Variants of an antibody Fv against an ABM domain-containing protein

The target was an ABM domain-containing protein from Actinomycetes, possibly a single domain of it. Its site comprised a loop and the strand following it, together with neighbouring helices.

Target sequence: MIAEHVDLTLRPGAGDELAEAFTEIRDLLLSAQGCLDASLSRSVDHDDTYLLRAVWDRLEDHTDVFATSDAGARVRELIQPLCADVPRVVHYEV

Starting Fv, heavy and light variable domains: VH: EVQLVQSGAEVKKPGESLKISCKGSGYKFLFSIIGWVRQMPGKGLEWMGIIELFFNVIRYSPSFQGQVTISADKSITTAYLQWSSLKASDTAMYYCARSGPETGGWAFDLWGQGTLVTVSS VL: DIVMTQTPLSSPVTLGQPASISCRSSQSLVDSNGDNDLSWLQQRPGQPPRLLIYEASNRFSGVPDRFSGSGAGTDFTLKISRVEAEDVGVYYCMQYLRLPFTFGGGTKVEIK

The predicted pose of the binder on its target:
């Protein structure tokens, strides 16, 4: 199993927009082949900072299948305008 | 093999436009950051800006904001650096570099060979 | 912007002897994971930069073990235990904690 971590720094005040968008983002992720979990966490240490976390059965389900799908494109559309800084996307074994 | 290959050297006149390229191969292009670095003749390295390819988020260093355009074409795994109107002071070597997940995120572990841009009248 | 200050500007070294390069940042480079977001690059004459060290002390794959990095916070050191002819070039520190990323001014290592 693989954990995808997306570290997000948003425009000031965009957190409500992200939380609202996460309803759709979560549904897109959980409907994807191999996606086992999806969550959004707000940082307690840094303002406007969030962790989007997804768990995948296989890395390729995220990197090769989801990332190139219409659902993946929709997730990027929802997140990209909210960003104040570049996101960091990394993967861990779990 | 894992590499970044840049477009060839350019000789231009002031006022001309230019777009140089950086093609990545042998790795997952979408999960990297491509940065552009200027090195003026006999000088050190300067970050110009970066593009995060998964979300298509672009950020410029302040001294380059409005001076260049960074873009990418994900379908051919290529990043671009572009000027609408070159100046003689743009004469420099330009490098692209990749940051991938292996080095803890943002350390740039792969560098292109460089593109020499000469702007003279 | 985080200012990176390298010393010395030039380090002439007898072949086989050690070299030491210092880098100081205007702000702490410790990230939220406790890692120091500092790398060391080598640029040989006529070549692109090459990564040597990341996270202040981690040697990148394929880099000889005569290169080592140390330090934390705002003070960092690159050491070459025994300088070889192929080590001639300019060495840069670079911070990647915060945009814009910034380089030190460079240190030229040369054989005297």
């Amino acid at each position: 199993m693989i954990a995808e971590h997306v570290d997000l720094t948003l425009r000031p005040g965009a957190g409500d927009e992200l939380a609202e968008a996460f309803t759709e983002i979560r549904d897109l992720l959980l409907s994807a082949q191999g996606c086992l979990d999806a969550s959004l966490s707000r940082s307690v240490d840094h303002d406007d900072t969030y962790l989007l976390r997804a768990v995948w059965d296989r890395l390729e389900d995220h990197t090769d299948v989801f990332a190139t799908s219409d659902a993946g494109a929709r997730v990027r559309e929802l997140i990209q305008p909210l960003c104040a800084d570049v996101p960091r996307v990394v993967h861990y074994e779990v | 093999e894992v590499q970044l290959v840049q477009s060839g050297a350019e000789v231009k006149k002031p006022g001309e436009s230019l777009k140089i390229s950086c093609k990545g191969s042998g790795y997952k292009f979408l999960f990297s950051i491509i940065g552009w670095v200027r090195q003026m003749p006999g000088k050190g390295l300067e970050w110009m800006g970066i593009i995060e390819l998964f979300f298509n988020v672009i950020r410029y260093s302040p001294s380059f904001q409005g001076q260049v355009t960074i873009s990418a074409d994900k379908s051919i795994t290529t990043a671009y650096l572009q000027w609408s109107s070159l100046k003689a002071s743009d004469t420099a070597m330009y490098y692209c570099a990749r940051s991938g997940p292996e080095t803890g995120g943002w350390a740039f572990d792969l560098w292109g060979q460089g593109t020499l841009v000469t702007v003279s009248s | 912007d985080i200012v990176m200050t390298q010393t010395p500007l030039s380090s002439p070294v007898t072949l086989g002897q050690p070299a030491s390069i210092s880098c100081r940042s205007s702000q702490s480079l410790v990230d939220s994971n406790g890692d120091n977001d500092l790398s060391w690059l080598q640029q040989r004459p006529g070549q692109p930069p090459r990564l040597l060290i990341y996270e202040a002390s981690n040697r990148f794959s394929g880099v000889p073990d005569r290169f080592s990095g140390s330090g934390a916070g705002t003070d960092f050191t690159l050491k070459i235990s025994r300088v070889e002819a192929e080590d001639v070039g300019v060495y840069y520190c670079m911070q990647y904690l915060r945009l814009p990323f910034t380089f030190g001014g460079g240190t030229k290592v040369e054989i005297k």

All structures and outcomes were computed rather than measured, so every statement about binding is a prediction. Numbering is sequential along each chain, and residues not marked heavy or light belong to the target. Each mutant was made from, and compared with, the running best, initially the starting Fv.

Heavy F55L replaced a CDR-H2 phenylalanine that lay against target Val6, Arg76, Ile79, Pro87 and Val89. The swap was expected to reduce affinity. The mutant could not be placed reliably on the target, but leucine was probably too small to cover this largely hydrophobic patch.

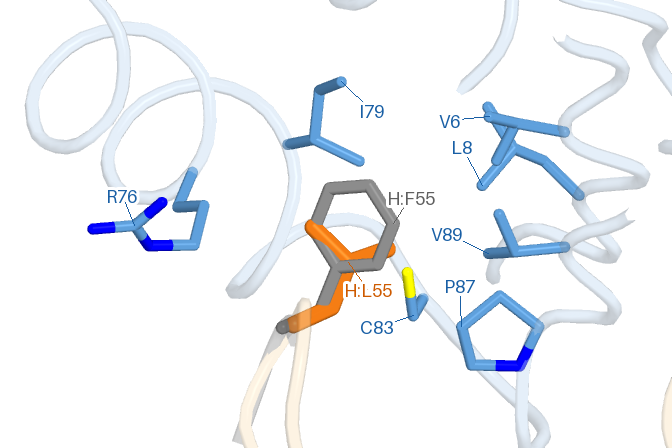
Heavy F55L is shown with the old side chain gray, the new one orange, and target residues including Val6, Ile79, Pro87 and Val89 blue. Only one of the repeated predictions is pictured each time, with dashes for its possible hydrogen bonds; some don't hold up in repeat predictions, and the text doesn't count them.

Heavy F31R changed a CDR-H1 ring that contacted His62, Thr63, Val89 and His91. A large reduction in affinity was predicted. No dependable model of the complex emerged, although a flexible, charged side chain would plausibly be a poor substitute for a flat, nonpolar one.

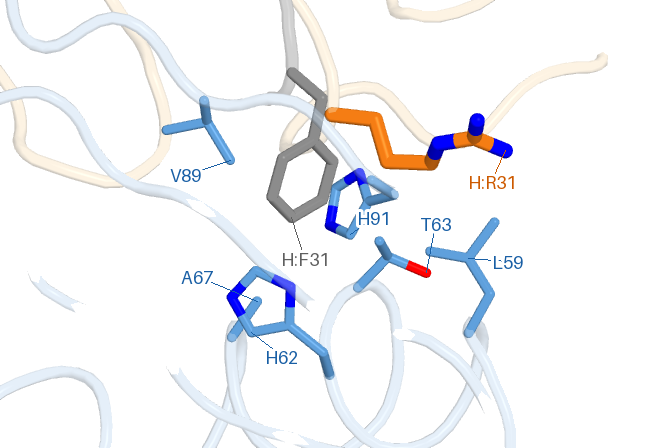
Heavy F31R is shown with target His62, Thr63, Val89 and His91.

Heavy K28L/light L99T replaced a CDR-H1 lysine that formed a salt bridge with Asp64 and a CDR-L3 leucine that rested on Asp85. The pair was expected to enhance affinity greatly and became the running best. Heavy Leu28 had no stable target contact, whereas light Thr99 kept the packing and hydrogen-bonded to Asp85 through both backbone and side chain. In CDR-H3, heavy Pro101 gained contact with Val90, while heavy Gly104 lost its bond to Arg88 and heavy Trp106 left Val86. The Asp85 bonds were a plausible source of the gain, but neither swap was tested alone.

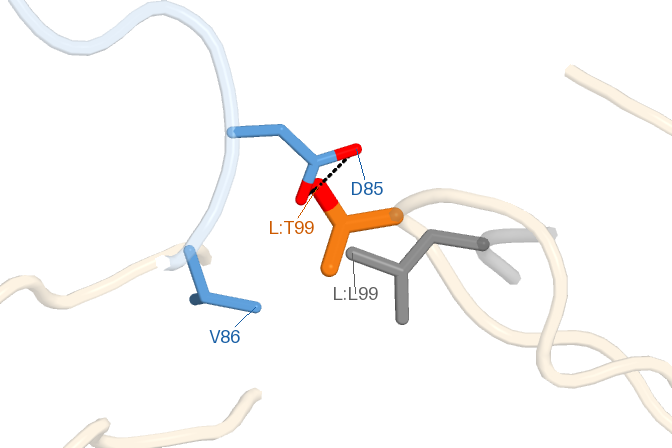
Light L99T is shown with target Asp85 and Val86.

Light T99N exchanged that threonine, bonded to Asp85, for another polar residue. Affinity was expected to fall sharply. The asparagine still touched Asp85 but formed no hydrogen bonds with it, suggesting that the placement of the polar group mattered more than polarity itself.

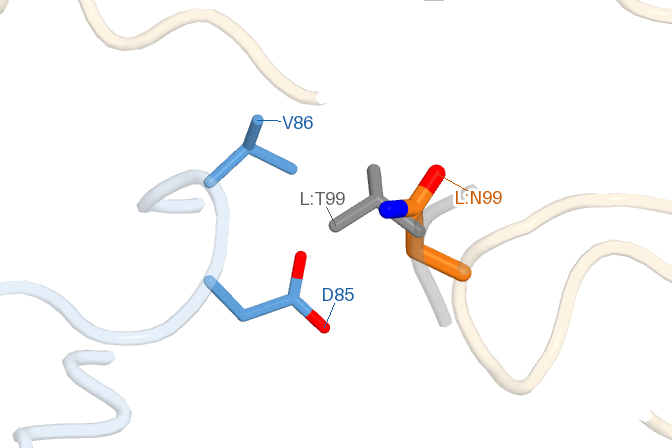
Light T99N is shown beside target Asp85 and Val86.

Heavy F54Y added a hydroxyl to a CDR-H2 ring that sat against His62, Ala67 and Val89. This mutant became the running best, with a large predicted enhancement of affinity. The tyrosine hydrogen-bonded to His62 and Arg76, packed against Ala67 and Arg76, and made a backbone bond to Arg76. The hydroxyl apparently engaged polar groups bordering the hydrophobic patch while the ring continued to pack.

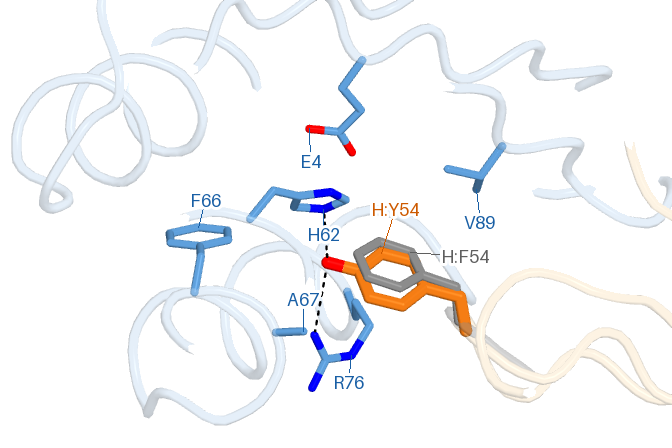
Heavy F54Y is shown among target His62, Phe66, Ala67, Arg76 and Val89.

Light T99S removed the methyl group from the threonine that contacted Asp85. Predicted affinity was essentially unchanged, and threonine was retained. Serine lost the packing but preserved the hydrogen bonds, while contacts shifted around heavy Val57 and heavy Arg59. The hydroxyl thus seemed more important than the methyl.

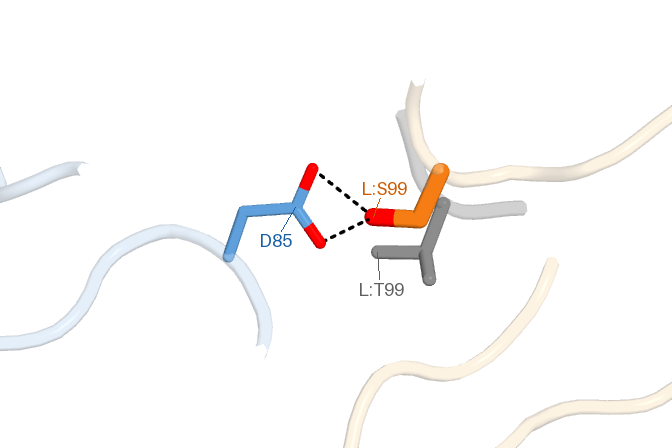
Light T99S is shown next to target Asp85.

Heavy R59N shortened a CDR-H2 side chain that hydrogen-bonded to the backbone of Cys83 and Ala84. The change was expected to reduce affinity. Asparagine only grazed Ala84, Asp85 and Val86, probably because it lacked the reach to bond to that loop. Light Ser32 also lost contact with His46.

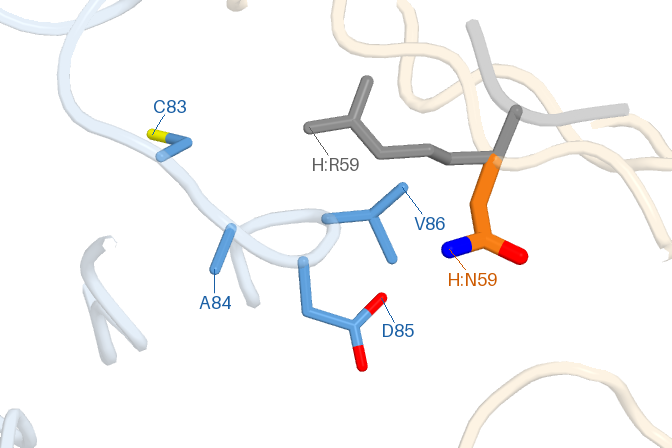
Heavy R59N is shown with target Cys83, Ala84, Asp85 and Val86.

Heavy E52D trimmed a methylene from a CDR-H2 glutamate lying against Val86 and Pro87. Predicted affinity dropped steeply. Aspartate touched the same residues; elsewhere, heavy Phe55 lost Val89, while heavy Tyr27 gained Thr63 and heavy Arg59 gained Asp85. These shifts did not readily explain so large an effect.

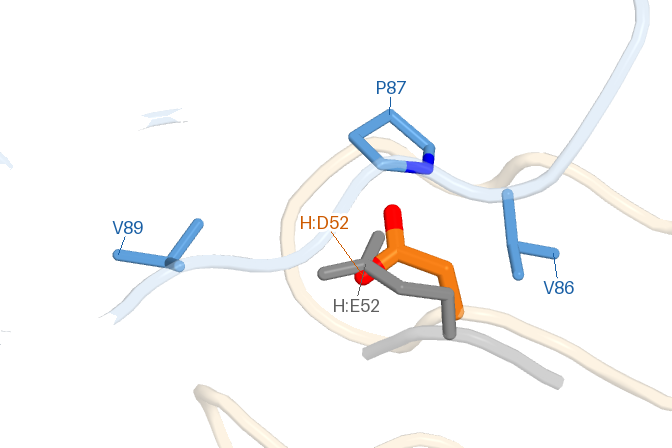
Heavy E52D is shown with target Val86, Pro87 and Val89.

Heavy F31Q put an amide in place of the ring that met His62, Thr63, Val89 and His91. It was expected to reduce affinity greatly. Glutamine retained only Thr63, and contacts rearranged from Val86 to Val90. Loss of the ring's broad packing surface was the likely cause.

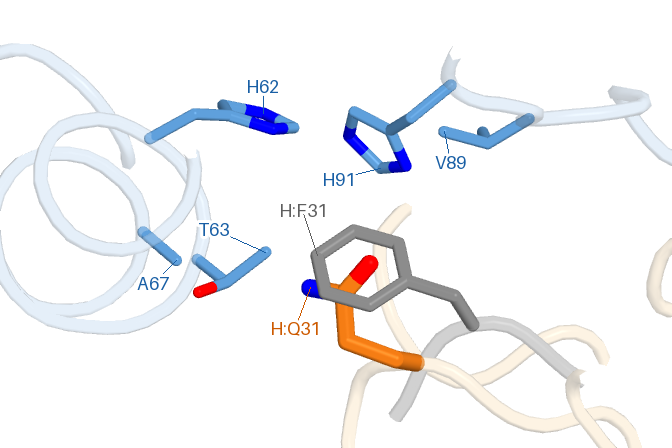
Heavy F31Q is shown among target His62, Thr63, Val89 and His91.

Heavy W106F replaced the CDR-H3 tryptophan that covered Arg88 and Val89. Lower affinity was predicted. Phenylalanine touched Val86 and Arg88, while heavy Ile50 lost Val86, heavy Pro101 lost Val90, and light Tyr96 lost its backbone bond to Arg88. The larger indole may have helped seat the surrounding loops on the strand.

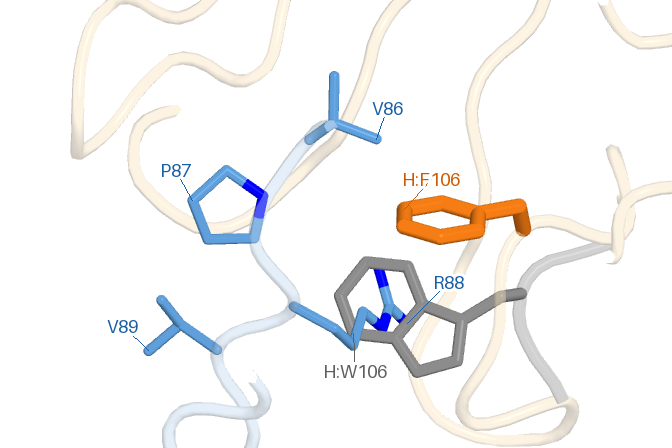
Heavy W106F is shown with target Val86, Pro87, Arg88 and Val89.

Light S32P altered a CDR-L1 serine that leaned on His46. The swap was expected to leave affinity about the same and was not kept. Proline made the same contact, which apparently did not require a hydroxyl.

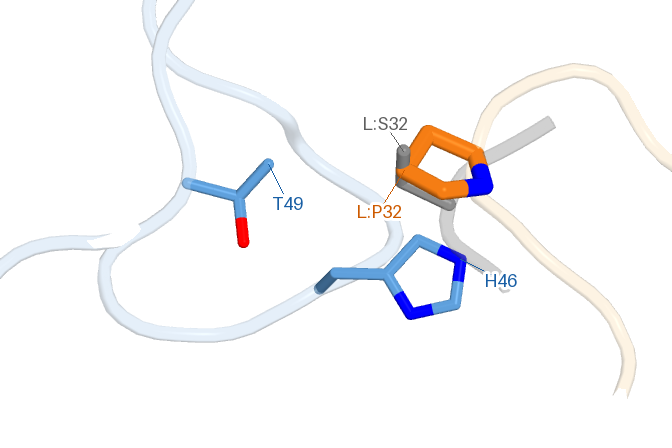
Light S32P is shown near target His46 and Thr49.

Heavy I33Q changed a CDR-H1 isoleucine that only brushed Val86, Pro87 and Arg88. It was expected to enhance affinity and was carried into the running best. Glutamine packed against Val86 and hydrogen-bonded to the Pro87 backbone. These gains seemingly outweighed the loss of the heavy Ile50 contact with Val86 and the heavy Arg59 bond to Cys83.

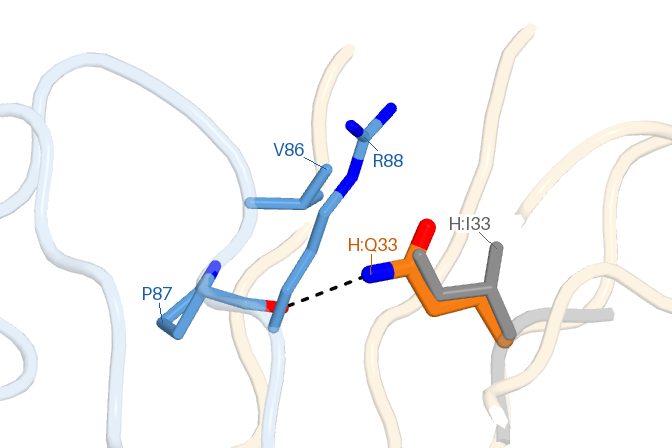
Heavy I33Q is shown with target Val86, Pro87 and Arg88.

Heavy F31H/W106Y exchanged both the phenylalanine on His62, Thr63, Val89 and His91 and the tryptophan that now spanned Arg88, Val89 and Val90. Together the swaps were expected to reduce affinity. Histidine packed only against Thr63 and bonded to its backbone, while tyrosine packed against Arg88 and bonded to the Val89 backbone. Heavy Tyr54 lost its side-chain bond to Arg76, and heavy Phe55 lost Val89. The new bonds probably did not repay the lost packing, although the two swaps' effects could not be separated.

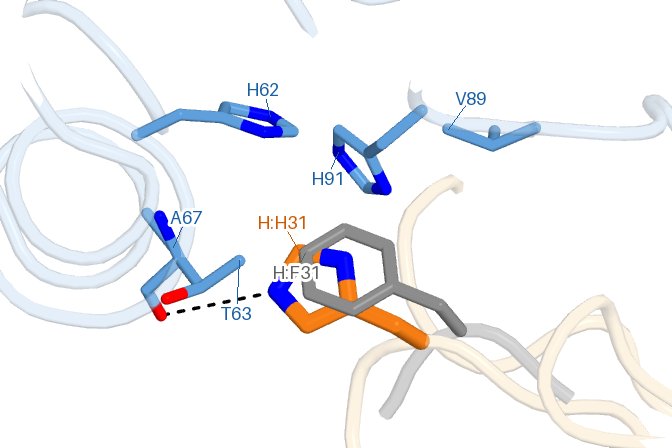
Heavy F31H is shown with target His62, Thr63, Val89 and His91.

Heavy E52D was tested again, now alongside heavy Gln33, with the glutamate still resting on Val86 and Pro87. A reduction in affinity was predicted. Aspartate kept those contacts, but heavy Tyr54 lost a bond to Arg76, heavy Phe55 lost Val89, and heavy Asn56 lost its backbone bond to Gln80. Since heavy Phe55 was affected in both backgrounds, the longer glutamate may have helped position CDR-H2.

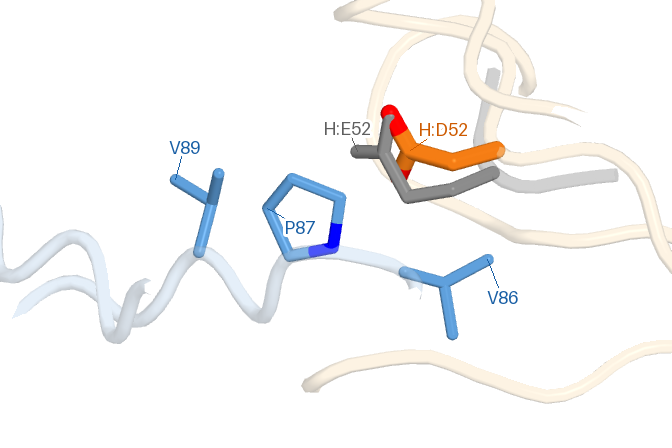
Heavy E52D is shown beside target Val86, Pro87 and Val89.

Heavy L30F/R59Y replaced a CDR-H1 leucine in marginal contact with Thr63 and Ala67, and the arginine that bonded to the Ala84 backbone and lay along Ala84 and Asp85. The combination was expected to reduce affinity sharply. The phenylalanine found no consistent partner, the new tyrosine merely packed against Ala84, and heavy Tyr54 lost a bond to Arg76. The missing hydrogen bonds were a likely cause, but this mutant alone could not assign the loss to either swap.

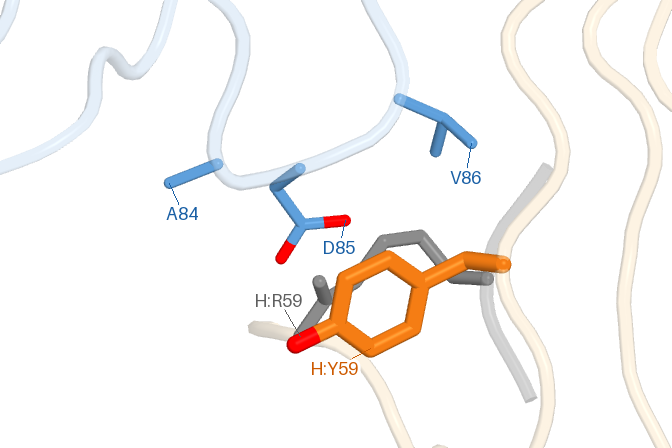
Heavy R59Y is shown with target Ala84, Asp85 and Val86.

Heavy F31M substituted a flexible hydrophobic chain for the ring contacting His62, Thr63, Val89 and His91. Affinity was expected to decline. Methionine kept all but Val89, heavy Leu28 gained Thr63, and heavy Tyr54 lost a bond to Arg76. Hydrophobicity without the ring's shape appeared to be only a partial substitute.

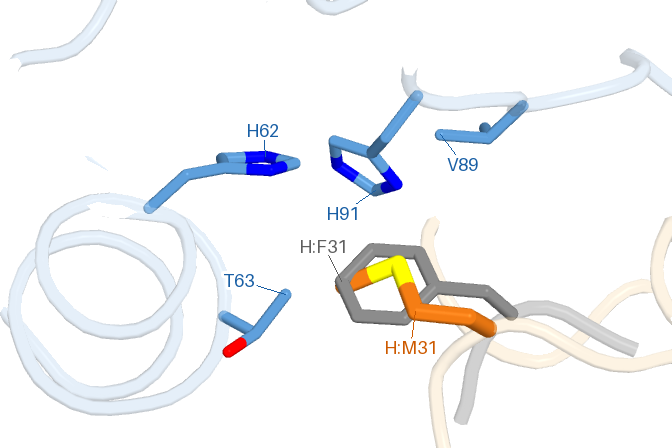
Heavy F31M is shown among target His62, Thr63, Val89 and His91.

Heavy R59Y, on its own, removed the arginine that engaged Ala84 and Asp85. It was expected to reduce affinity greatly. The tyrosine scarcely reached Ala84, and heavy Tyr54 again lost a bond to Arg76. This swap therefore sufficed for a large predicted loss without heavy L30F, probably because a rigid ring could not reproduce arginine's bonding to the loop backbone.

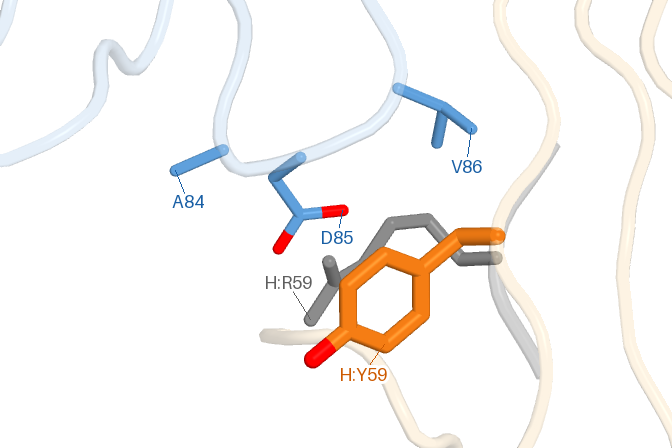
Heavy R59Y is shown beside target Ala84, Asp85 and Val86.

The best design overall carried heavy K28L/I33Q/F54Y and light L99T. Its interface was modelled with confidence, and its predicted affinity was far above that of the starting Fv.

Final sequence: VH: EVQLVQSGAEVKKPGESLKISCKGSGYLFLFSQIGWVRQMPGKGLEWMGIIELYFNVIRYSPSFQGQVTISADKSITTAYLQWSSLKASDTAMYYCARSGPETGGWAFDLWGQGTLVTVSS VL: DIVMTQTPLSSPVTLGQPASISCRSSQSLVDSNGDNDLSWLQQRPGQPPRLLIYEASNRFSGVPDRFSGSGAGTDFTLKISRVEAEDVGVYYCMQYLRTPFTFGGGTKVEIK

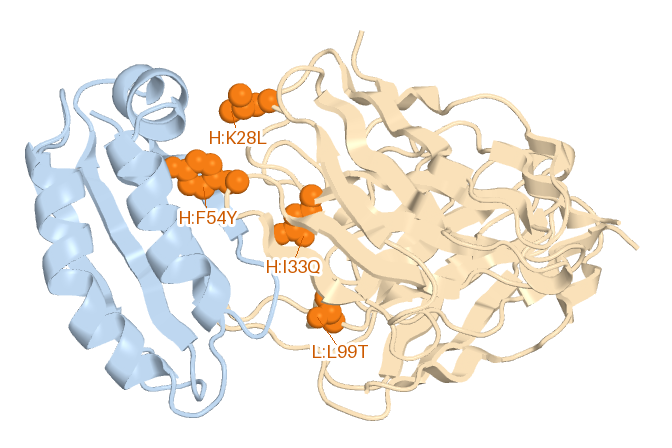
The whole final complex is shown with the target pale blue, the binder pale orange, and side chains that differ from the start as orange spheres.

For this target, the predictions favored large aromatic side chains around Val89: heavy Phe31 toward His62 and His91, heavy Phe55 on the patch containing Val6 and Ile79, and heavy Trp106 along Arg88 to Val90. Around them they favored well-placed hydrogen bonds, from heavy Tyr54 to His62 and Arg76, from heavy Gln33 and heavy Arg59 to the loop backbone, and from threonine or serine at light position 99 to Asp85. Glutamate was preferred to aspartate at heavy position 52, whereas light position 32 tolerated serine or proline. The predictions disfavored replacing the three packing rings with smaller or non-aromatic side chains, putting asparagine or tyrosine at heavy position 59, and exchanging the small hydroxyl side chain at light position 99 for an amide.